Student: A loop phenylalanine stands out at this site on the target, a nucleotidyltransferase domain-containing protein from Eubacteriales. The binder is a 63-residue minibinder with two helices.

Target: MEKIIEYIKQKYNPLSIILYGSYANGTNNLNSDFDALVISYDHEQFHDTSFVNDIQLDVFVYPASYFDGEFDCNNFIQIFDGKIIVDNEERGKTLQMKVLSYLQNRPQKQKQKWMQMSIGASRCLHE

Starting binder: QIERLIAEARREYYRKRGELQNELAEALRNSPPEEWKRIKENYYRAKEALRRELRAAERRIRQ

In silico complex, binder last:
């Protein structure tokens, strides 16, 4: 894992790295993809499926500016319980909180039972 | 020709993966938090199955 993190740091100049899937919860095996979301200071949107250190990557890279505008939280729901391993300026934490708020914004009856977290200044669009 | 067939298989994989991601979002939003672990596990199991299908298709194409 550490060699993959170094690869990401060198290639994508990350503000944040959020792990999810089996590597985030320690259930990974020889056939597991390395699943991550990378928020980059400046790298264009990219899906890295390279083979690094004998591990298949499944890494989505987004420029930080992508998240400054309106975006579809459905594309990021997998990070709701992700492990944040790099987080400059709390950009990863902010995105994760928006995703959690999006998921917790339920029908009226359900909403009252599960609303326990502060919602950030802005909400994701879910159109 | 081999490159084209691989590209087609990958496009289909990404299409199906997008469908799984939409289903995950809908399932999480319509379920209480105590069910989220189960829903997440089902999603990852399905995603791994799609990856295996892609790998199998790529092997057949390169045969």
């Amino acid at each position: 894992m550490e060699k993959i993190i170094e690869y990401i740091k060198q290639k994508y100049n990350p503000l944040s790295i959020i792990l999810y899937g089996s590597y985030a919860n320690g259930t990974n095996n020889l056939n597991s993809d390395f699943d991550a979301l990378v928020i980059s200071y400046d790298h264009e949107q990219f899906h890295d499926t390279s083979f690094v250190n004998d591990i298949q990557l499944d890494v989505f890279v987004y420029p930080a500016s992508y998240f400054d505008g309106e975006f579809d939280c459905n594309n990021f729901i997998q990070i709701f319980d992700g492990k944040i391993i790099v987080d400059n300026e709390e950009r990863g934490k902010t995105l994760q909180m928006k995703v959690l708020s999006y998921l917790q914004n339920r029908p009226q009856k359900q909403k009252q039972k599960w609303m326990q977290m502060s919602i950030g200044a802005s909400r994701c669009l879910h159109e | 020709q081999i490159e084209r067939l691989i590209a087609e298989a990958r496009r289909e994989y990404y299409r199906k993966r997008g469908e799984l991601q939409n289903e995950l979002a809908e399932a999480l939003r319509n379920s209480p938090p105590e069910e989220w672990k189960r829903i997440k596990e089902n999603y990852y199991r399905a995603k791994e199955a799609l990856r295996r299908e892609l790998r199998a298709a790529e092997r057949r194409i390169r045969q």

Tutor: That is the target's Phe80. Every structure and outcome here is computed, with no measurements behind it. Each candidate changes binder residues in the incumbent, the best design so far, and the partners we name for them belong to the target.

Student: Arg17, in the first helix, forms a salt bridge with target Asp58 and lies against Phe60. What is the predicted consequence of Arg17Ala?

Tutor: Essentially unaltered binding, so the incumbent stays. Alanine keeps no lasting contact, which suggests that these interactions add little here.

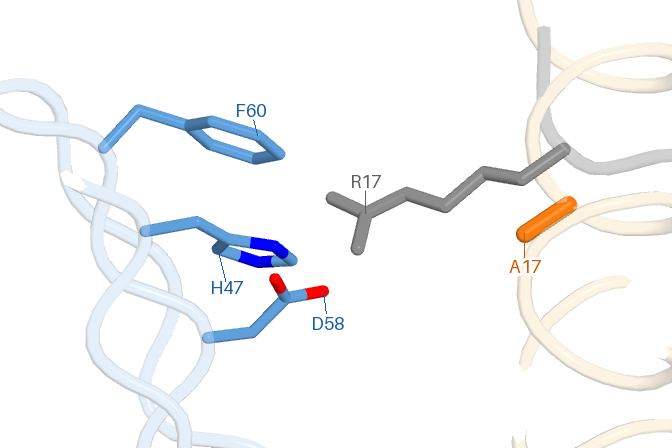
Arg17Ala near target His47, Asp58 and Phe60, with the old side chain gray, the new one orange and target residues blue. Here and below, any dashes link polar atoms that lie close in one sampled model; the discussion ignores those that don't recur across predictions.

Student: Leu28 rests on target Phe80 and Leu103, while Pro32, in the loop, grazes Arg106. Does Leu28Lys+Pro32Ala outperform the incumbent?

Tutor: No, it is predicted to underperform, and has no reliable pose. A charge against two hydrophobic residues is a plausible cause, though the proline changes too.

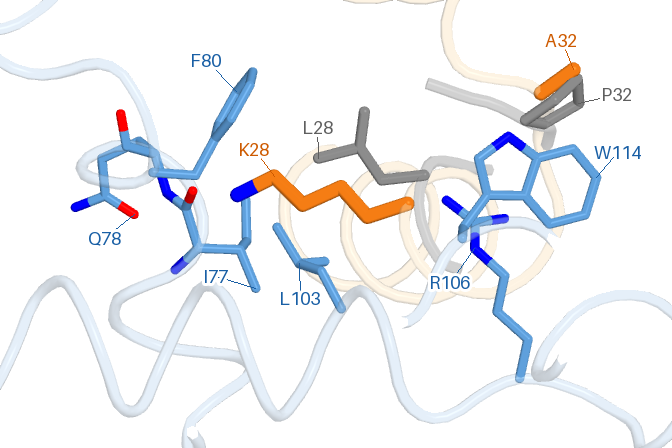
Leu28Lys+Pro32Ala laid onto the earlier pose, near target Phe80, Leu103 and Arg106.

Student: How does Ala25Glu+Leu28Trp+Arg29Asn look? Besides Leu28's contacts, Ala25 touches target Asn74 and Ile77, and Arg29 lies along Tyr102 and Leu103 and hydrogen-bonds with Asn105 and Arg106.

Tutor: Poor; predicted binding deteriorates and the placement is uncertain. Added charge, added bulk or lost hydrogen bonds could each be responsible.

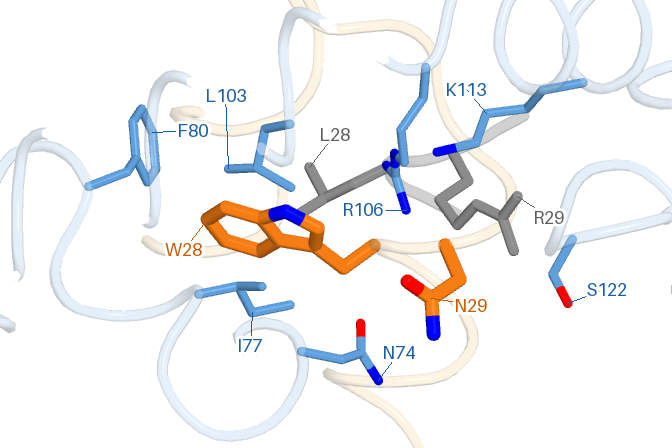
Arg29Asn and Leu28Trp near target Phe80, Leu103 and Arg106.

Student: Pro33 starts the second helix and just brushes target Arg106. Does Pro33Val give better affinity?

Tutor: No, expected affinity is about equal, and the incumbent remains. Valine has no stable partner, and hydrogen bonds to target Asn74, Asn105 and Arg106 disappear elsewhere, apparently at little cost.

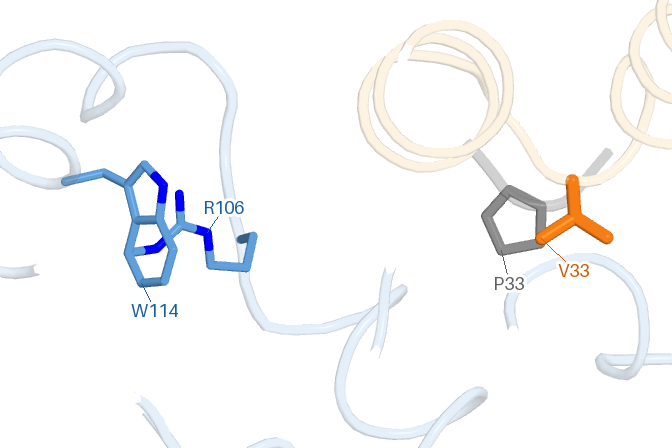
Pro33Val near target Arg106 and Trp114.

Student: Leu24 sits against target Ile77, and Arg55 skims Asn31, Asp33 and Gln56. Which binds more strongly, Leu24Met+Arg55Ile or the incumbent?

Tutor: The incumbent, by prediction; the candidate cannot be placed with confidence. Methionine may fit Ile77 less well, or losing a positive charge near Asp33 may hurt.

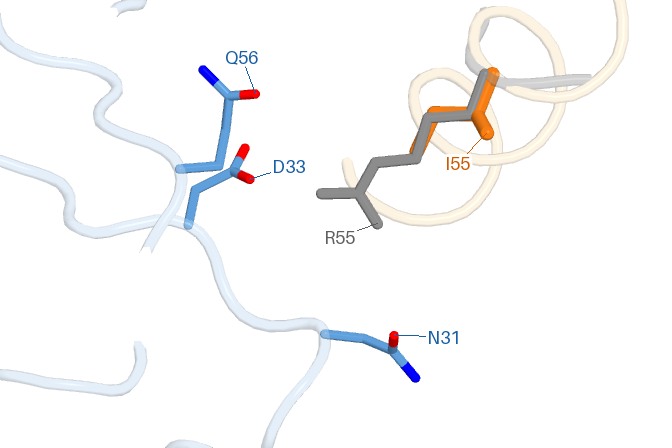
Arg55Ile laid onto the earlier pose, near target Asn31, Asp33 and Gln56.

Student: In the second helix, Lys47 forms salt bridges with target Asp35 and Asp58, and Arg51 with Asp33. Does Lys47Arg+Arg51Lys bring stronger binding?

Tutor: Yes, much stronger in the model, and it becomes the incumbent. The same salt bridges persist, so the contacts don't explain the gain. Perhaps the exchanged side chains suit the spacing of the aspartates better.

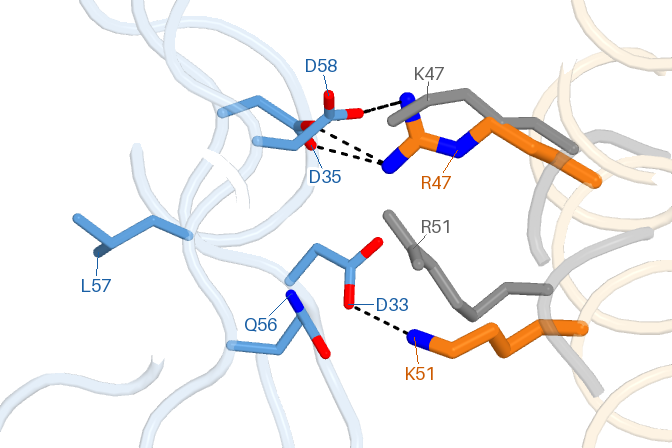
Lys47Arg+Arg51Lys near target Asp33, Asp35 and Asp58.

Student: What does Leu28Arg do to binding, given that leucine's contact with target Phe80 and Leu103?

Tutor: Predicted binding is greatly reduced, with no trustworthy pose. This change comes alone, so position 28 itself matters. Lysine, tryptophan and arginine all appear in losing candidates, suggesting that the patch prefers a medium-sized hydrophobic side chain.

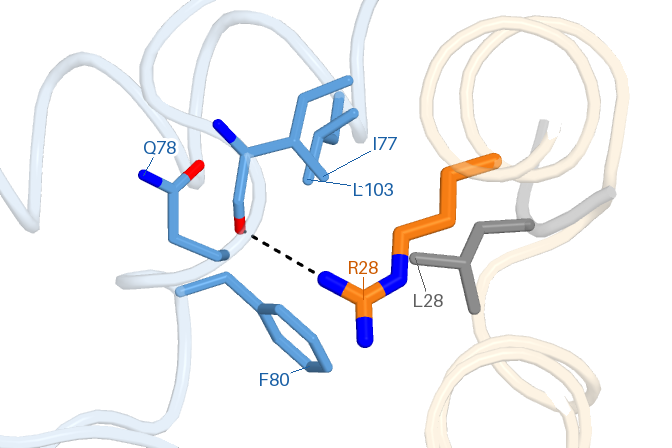
Leu28Arg near target Ile77, Phe80 and Leu103.

Student: Arg29 now hydrogen-bonds to target Tyr102 and touches Leu103, while Arg55 has no regular partner. Does Arg29Gln+Arg55Gln outperform the incumbent?

Tutor: No, they are predicted to perform alike, so neither change is kept. Gln29 bonds to the Tyr102 backbone and meets Pro107, and Gln55 bonds to Asn31. Binder Arg17 and Arg47 gain salt bridges to Asp33, yet the extra contacts bring no evident benefit.

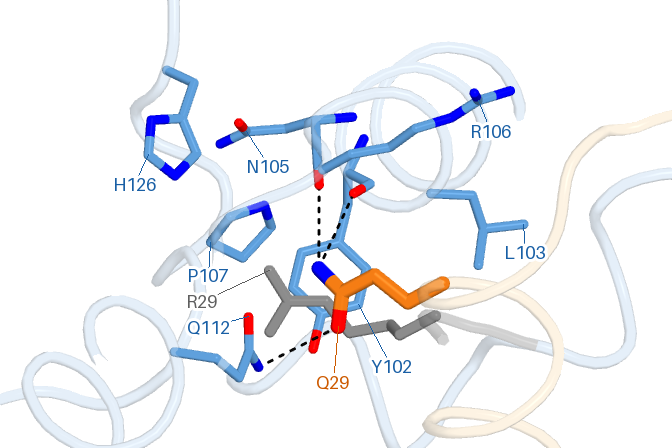
Arg29Gln near target Tyr102, Leu103 and Pro107.

Student: Tyr14 leans on target His47 and Thr49, Pro32 is free, and Lys40 lies on Phe80 and pairs with Asp81. How does Tyr14Phe+Pro32Lys+Lys40His look?

Tutor: Very poor; computed binding falls sharply and the pose is unresolved. Histidine, shorter and mostly neutral, probably cannot keep the salt bridge, but the lost hydroxyl or proline could matter too.

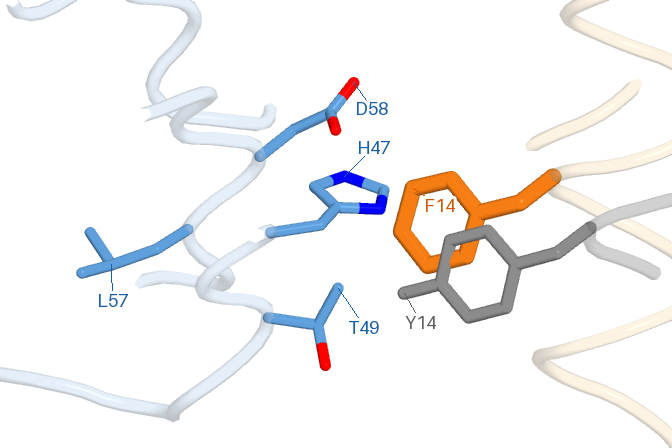
Tyr14Phe near target His47 and Thr49.

Student: Does Tyr13Trp+Tyr14Asp+Leu24Val give better affinity? Tyr13 hardly reaches target Asp33, Tyr14 covers His47 and Thr49, and Leu24 meets Ile77.

Tutor: No, far poorer predicted affinity, without a dependable pose. Aspartate removes a ring and brings negative charge toward Asp58, while valine shortens a hydrophobic contact. Any of the three changes may contribute.

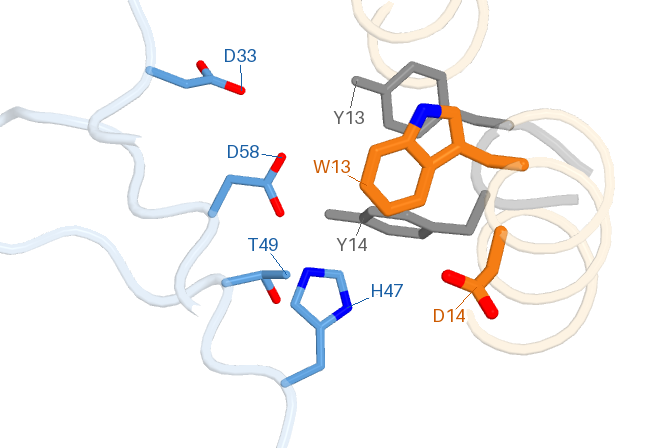
Tyr14Asp and Tyr13Trp near target Asp33, His47, Thr49 and Asp58.

Student: Tyr44, in the second helix, touches target Gly21 and hydrogen-bonds to its backbone. How does Tyr44Asp rank against the incumbent?

Tutor: The candidate appears stronger in the prediction and takes over. Asp44 only grazes target Asn25, but the pose shifts. Binder Arg10 bonds to Thr49, and Tyr14 bonds to His47 and meets Phe60, while Arg17's salt bridge to Asp58 and two contacts with Asn74 go. Removing the ring may let the binder settle better.

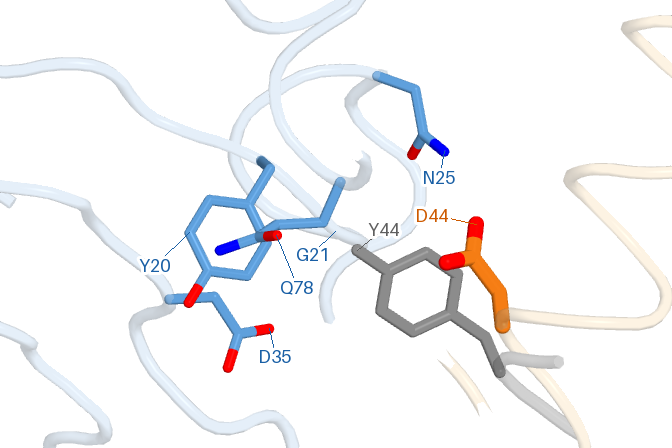
Tyr44Asp near target Gly21, Asn25 and Asp35.

Student: Asn22 hydrogen-bonds to target Asn74, and Glu34 has no partner. Does Asn22Ile+Glu34Gly strengthen binding?

Tutor: No, modelled binding weakens. Ile22 touches Asn74 without the hydrogen bond, and Gly34 contacts nothing. Both glycine and beta-branched isoleucine can be unfavorable in helices, which may be the cost.

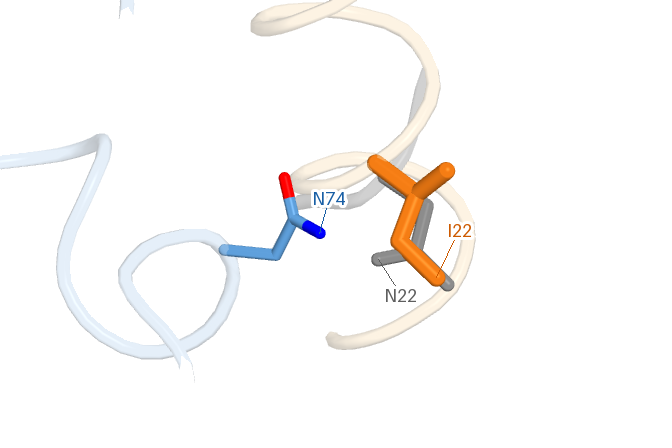
Asn22Ile beside target Asn74.

Student: Arg10 bonds to target Thr49, and Lys40 still engages Phe80 and Asp81. What follows from Arg10Gln+Lys40Arg?

Tutor: Reduced binding is predicted. Gln10 loses hold of the target, while Arg40 keeps both partners and adds a hydrogen bond to the Gln78 backbone. That points toward position 10, although binder Arg29 and Arg47 also lose contacts.

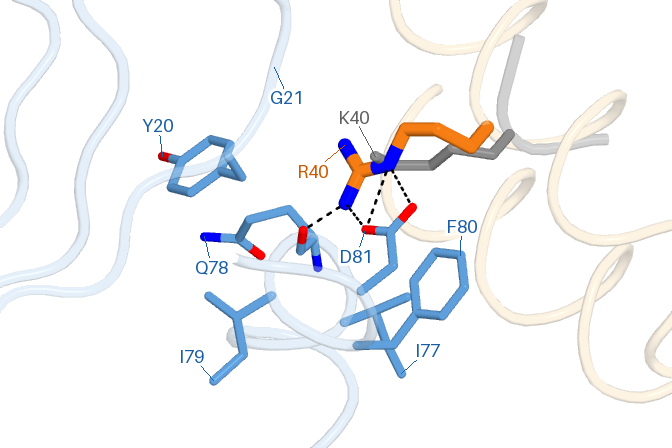
Lys40Arg near target Gln78, Phe80 and Asp81.

Student: Ala25 nestles against target Ile77, and Pro33 makes no consistent contact. Does Ala25Met+Pro33Met outperform the incumbent?

Tutor: No, it underperforms badly in the model, with no convincing pose. Position 33 tolerated valine earlier, so crowding at 25 seems likelier, though it is not isolated.

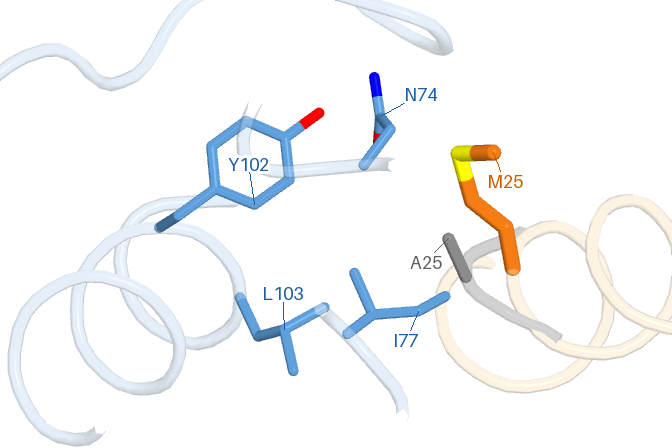
Ala25Met near target Asn74, Ile77 and Leu103.

Student: How does Gln21Leu+Asn22Leu+Lys40Arg look? Gln21 hydrogen-bonds to target Gln78 and the Asn75 backbone, Asn22 to Asn74, and Lys40 engages Phe80 and Asp81.

Tutor: Promising: predicted binding improves, making this the incumbent. Leu21 lies against Asn75 and Gln78, Leu22 has no fixed partner, and Arg40 again adds the Gln78 backbone bond. Binder Arg17 and Arg47 gain salt bridges to Asp58, while Arg10 and Tyr14 lose their hydrogen bonds. The leucines may favor the helix and bury nonpolar surface, but no change earns sole credit, and Arg40 also appeared in a loser.

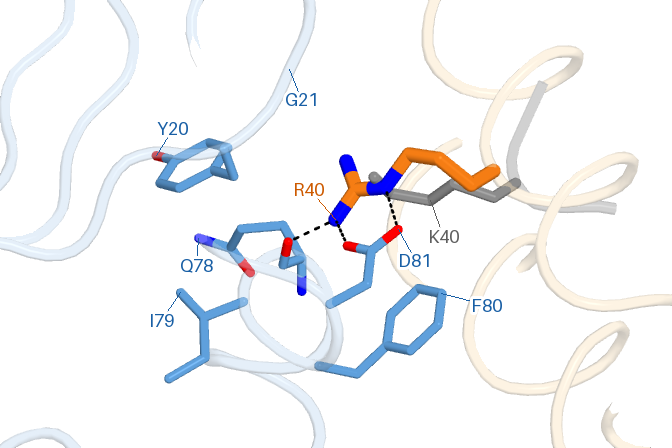
Lys40Arg near target Gln78, Ile79, Phe80 and Asp81.

Student: Arg10 is now unengaged, and Arg29 contacts target Tyr102 and Leu103. Does Arg10Trp+Arg29Gln give better affinity?

Tutor: Yes, better expected affinity, and both changes carry forward. Trp10 covers target His47 and Thr49, Gln29 hydrogen-bonds to Arg106, and binder Tyr14 regains its bond to His47. Gln29 was in a neutral pair earlier, so tryptophan's broad ring is a plausible contributor, though untested alone.

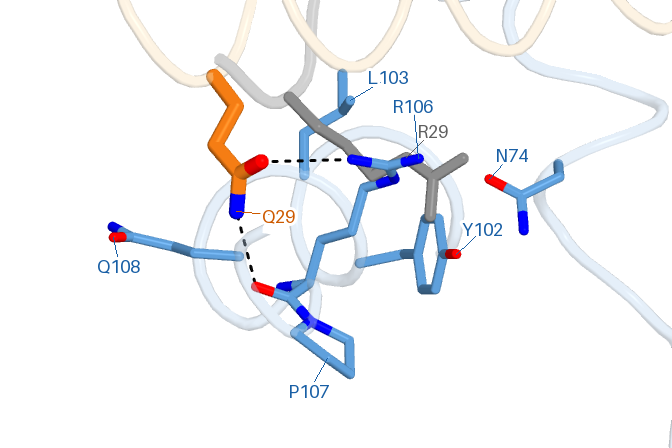
Arg29Gln near target Tyr102, Leu103 and Arg106.

Student: Leu24 now touches both target Ile77 and Phe80. Where does Leu24Tyr rank?

Tutor: The incumbent is predicted to bind far more strongly. Tyr24 keeps Ile77 but loses Phe80, and the pose shifts, breaking the contacts of binder Trp10 with Thr49 and Arg17 with Phe60, along with Tyr14's bond to His47. Methionine and valine also appeared in losers, so leucine's shape probably matters.

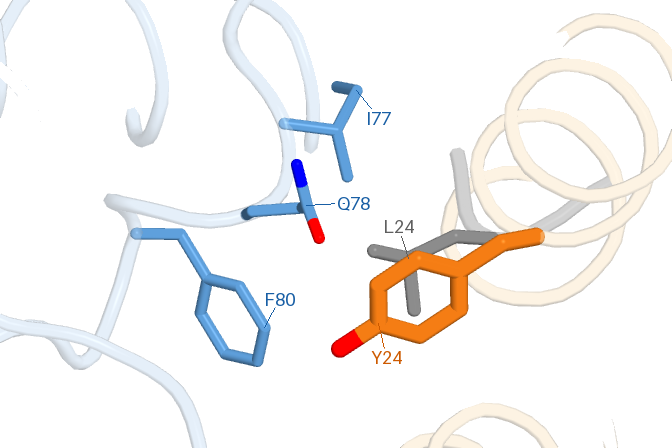
Leu24Tyr near target Ile77, Gln78 and Phe80.

Student: Which design is best overall?

Tutor: The one carrying Arg10Trp+Gln21Leu+Asn22Leu+Arg29Gln+Lys40Arg+Tyr44Asp+Lys47Arg+Arg51Lys. It is predicted to bind far better than the start, with a confidently modelled interface.

Final binder: QIERLIAEAWREYYRKRGELLLELAEALQNSPPEEWKRIRENYDRAREALKRELRAAERRIRQ

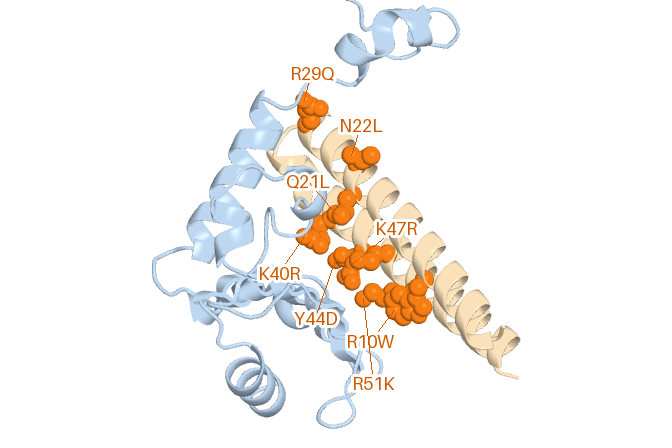
The final complex, with the target pale blue, the binder pale orange and side chains that differ from the start as orange spheres.

Student: So what does this target want?

Tutor: The predictions favor a close hydrophobic fit around target Ile77, Phe80 and Leu103, supplied by binder Leu21, Leu24, a small Ala25, Leu28 and Trp36. The clearest evidence is for leucine at 24 and 28.

They also favor positive side chains facing the target's aspartates: binder Arg40 at Asp81, Arg47 at Asp35, and Lys51 among Asp33, Asp35 and Asp58. Binder Trp10 and Tyr14 provide rings for target His47, and Gln29 offers hydrogen bonds to Arg106, though these are supported only in combination.

They disfavor charge at binder position 28, a bulky ring at 24 and probably anything large at 25. Even a ring that makes contacts can be worth losing, as aspartate is favored over tyrosine at 44.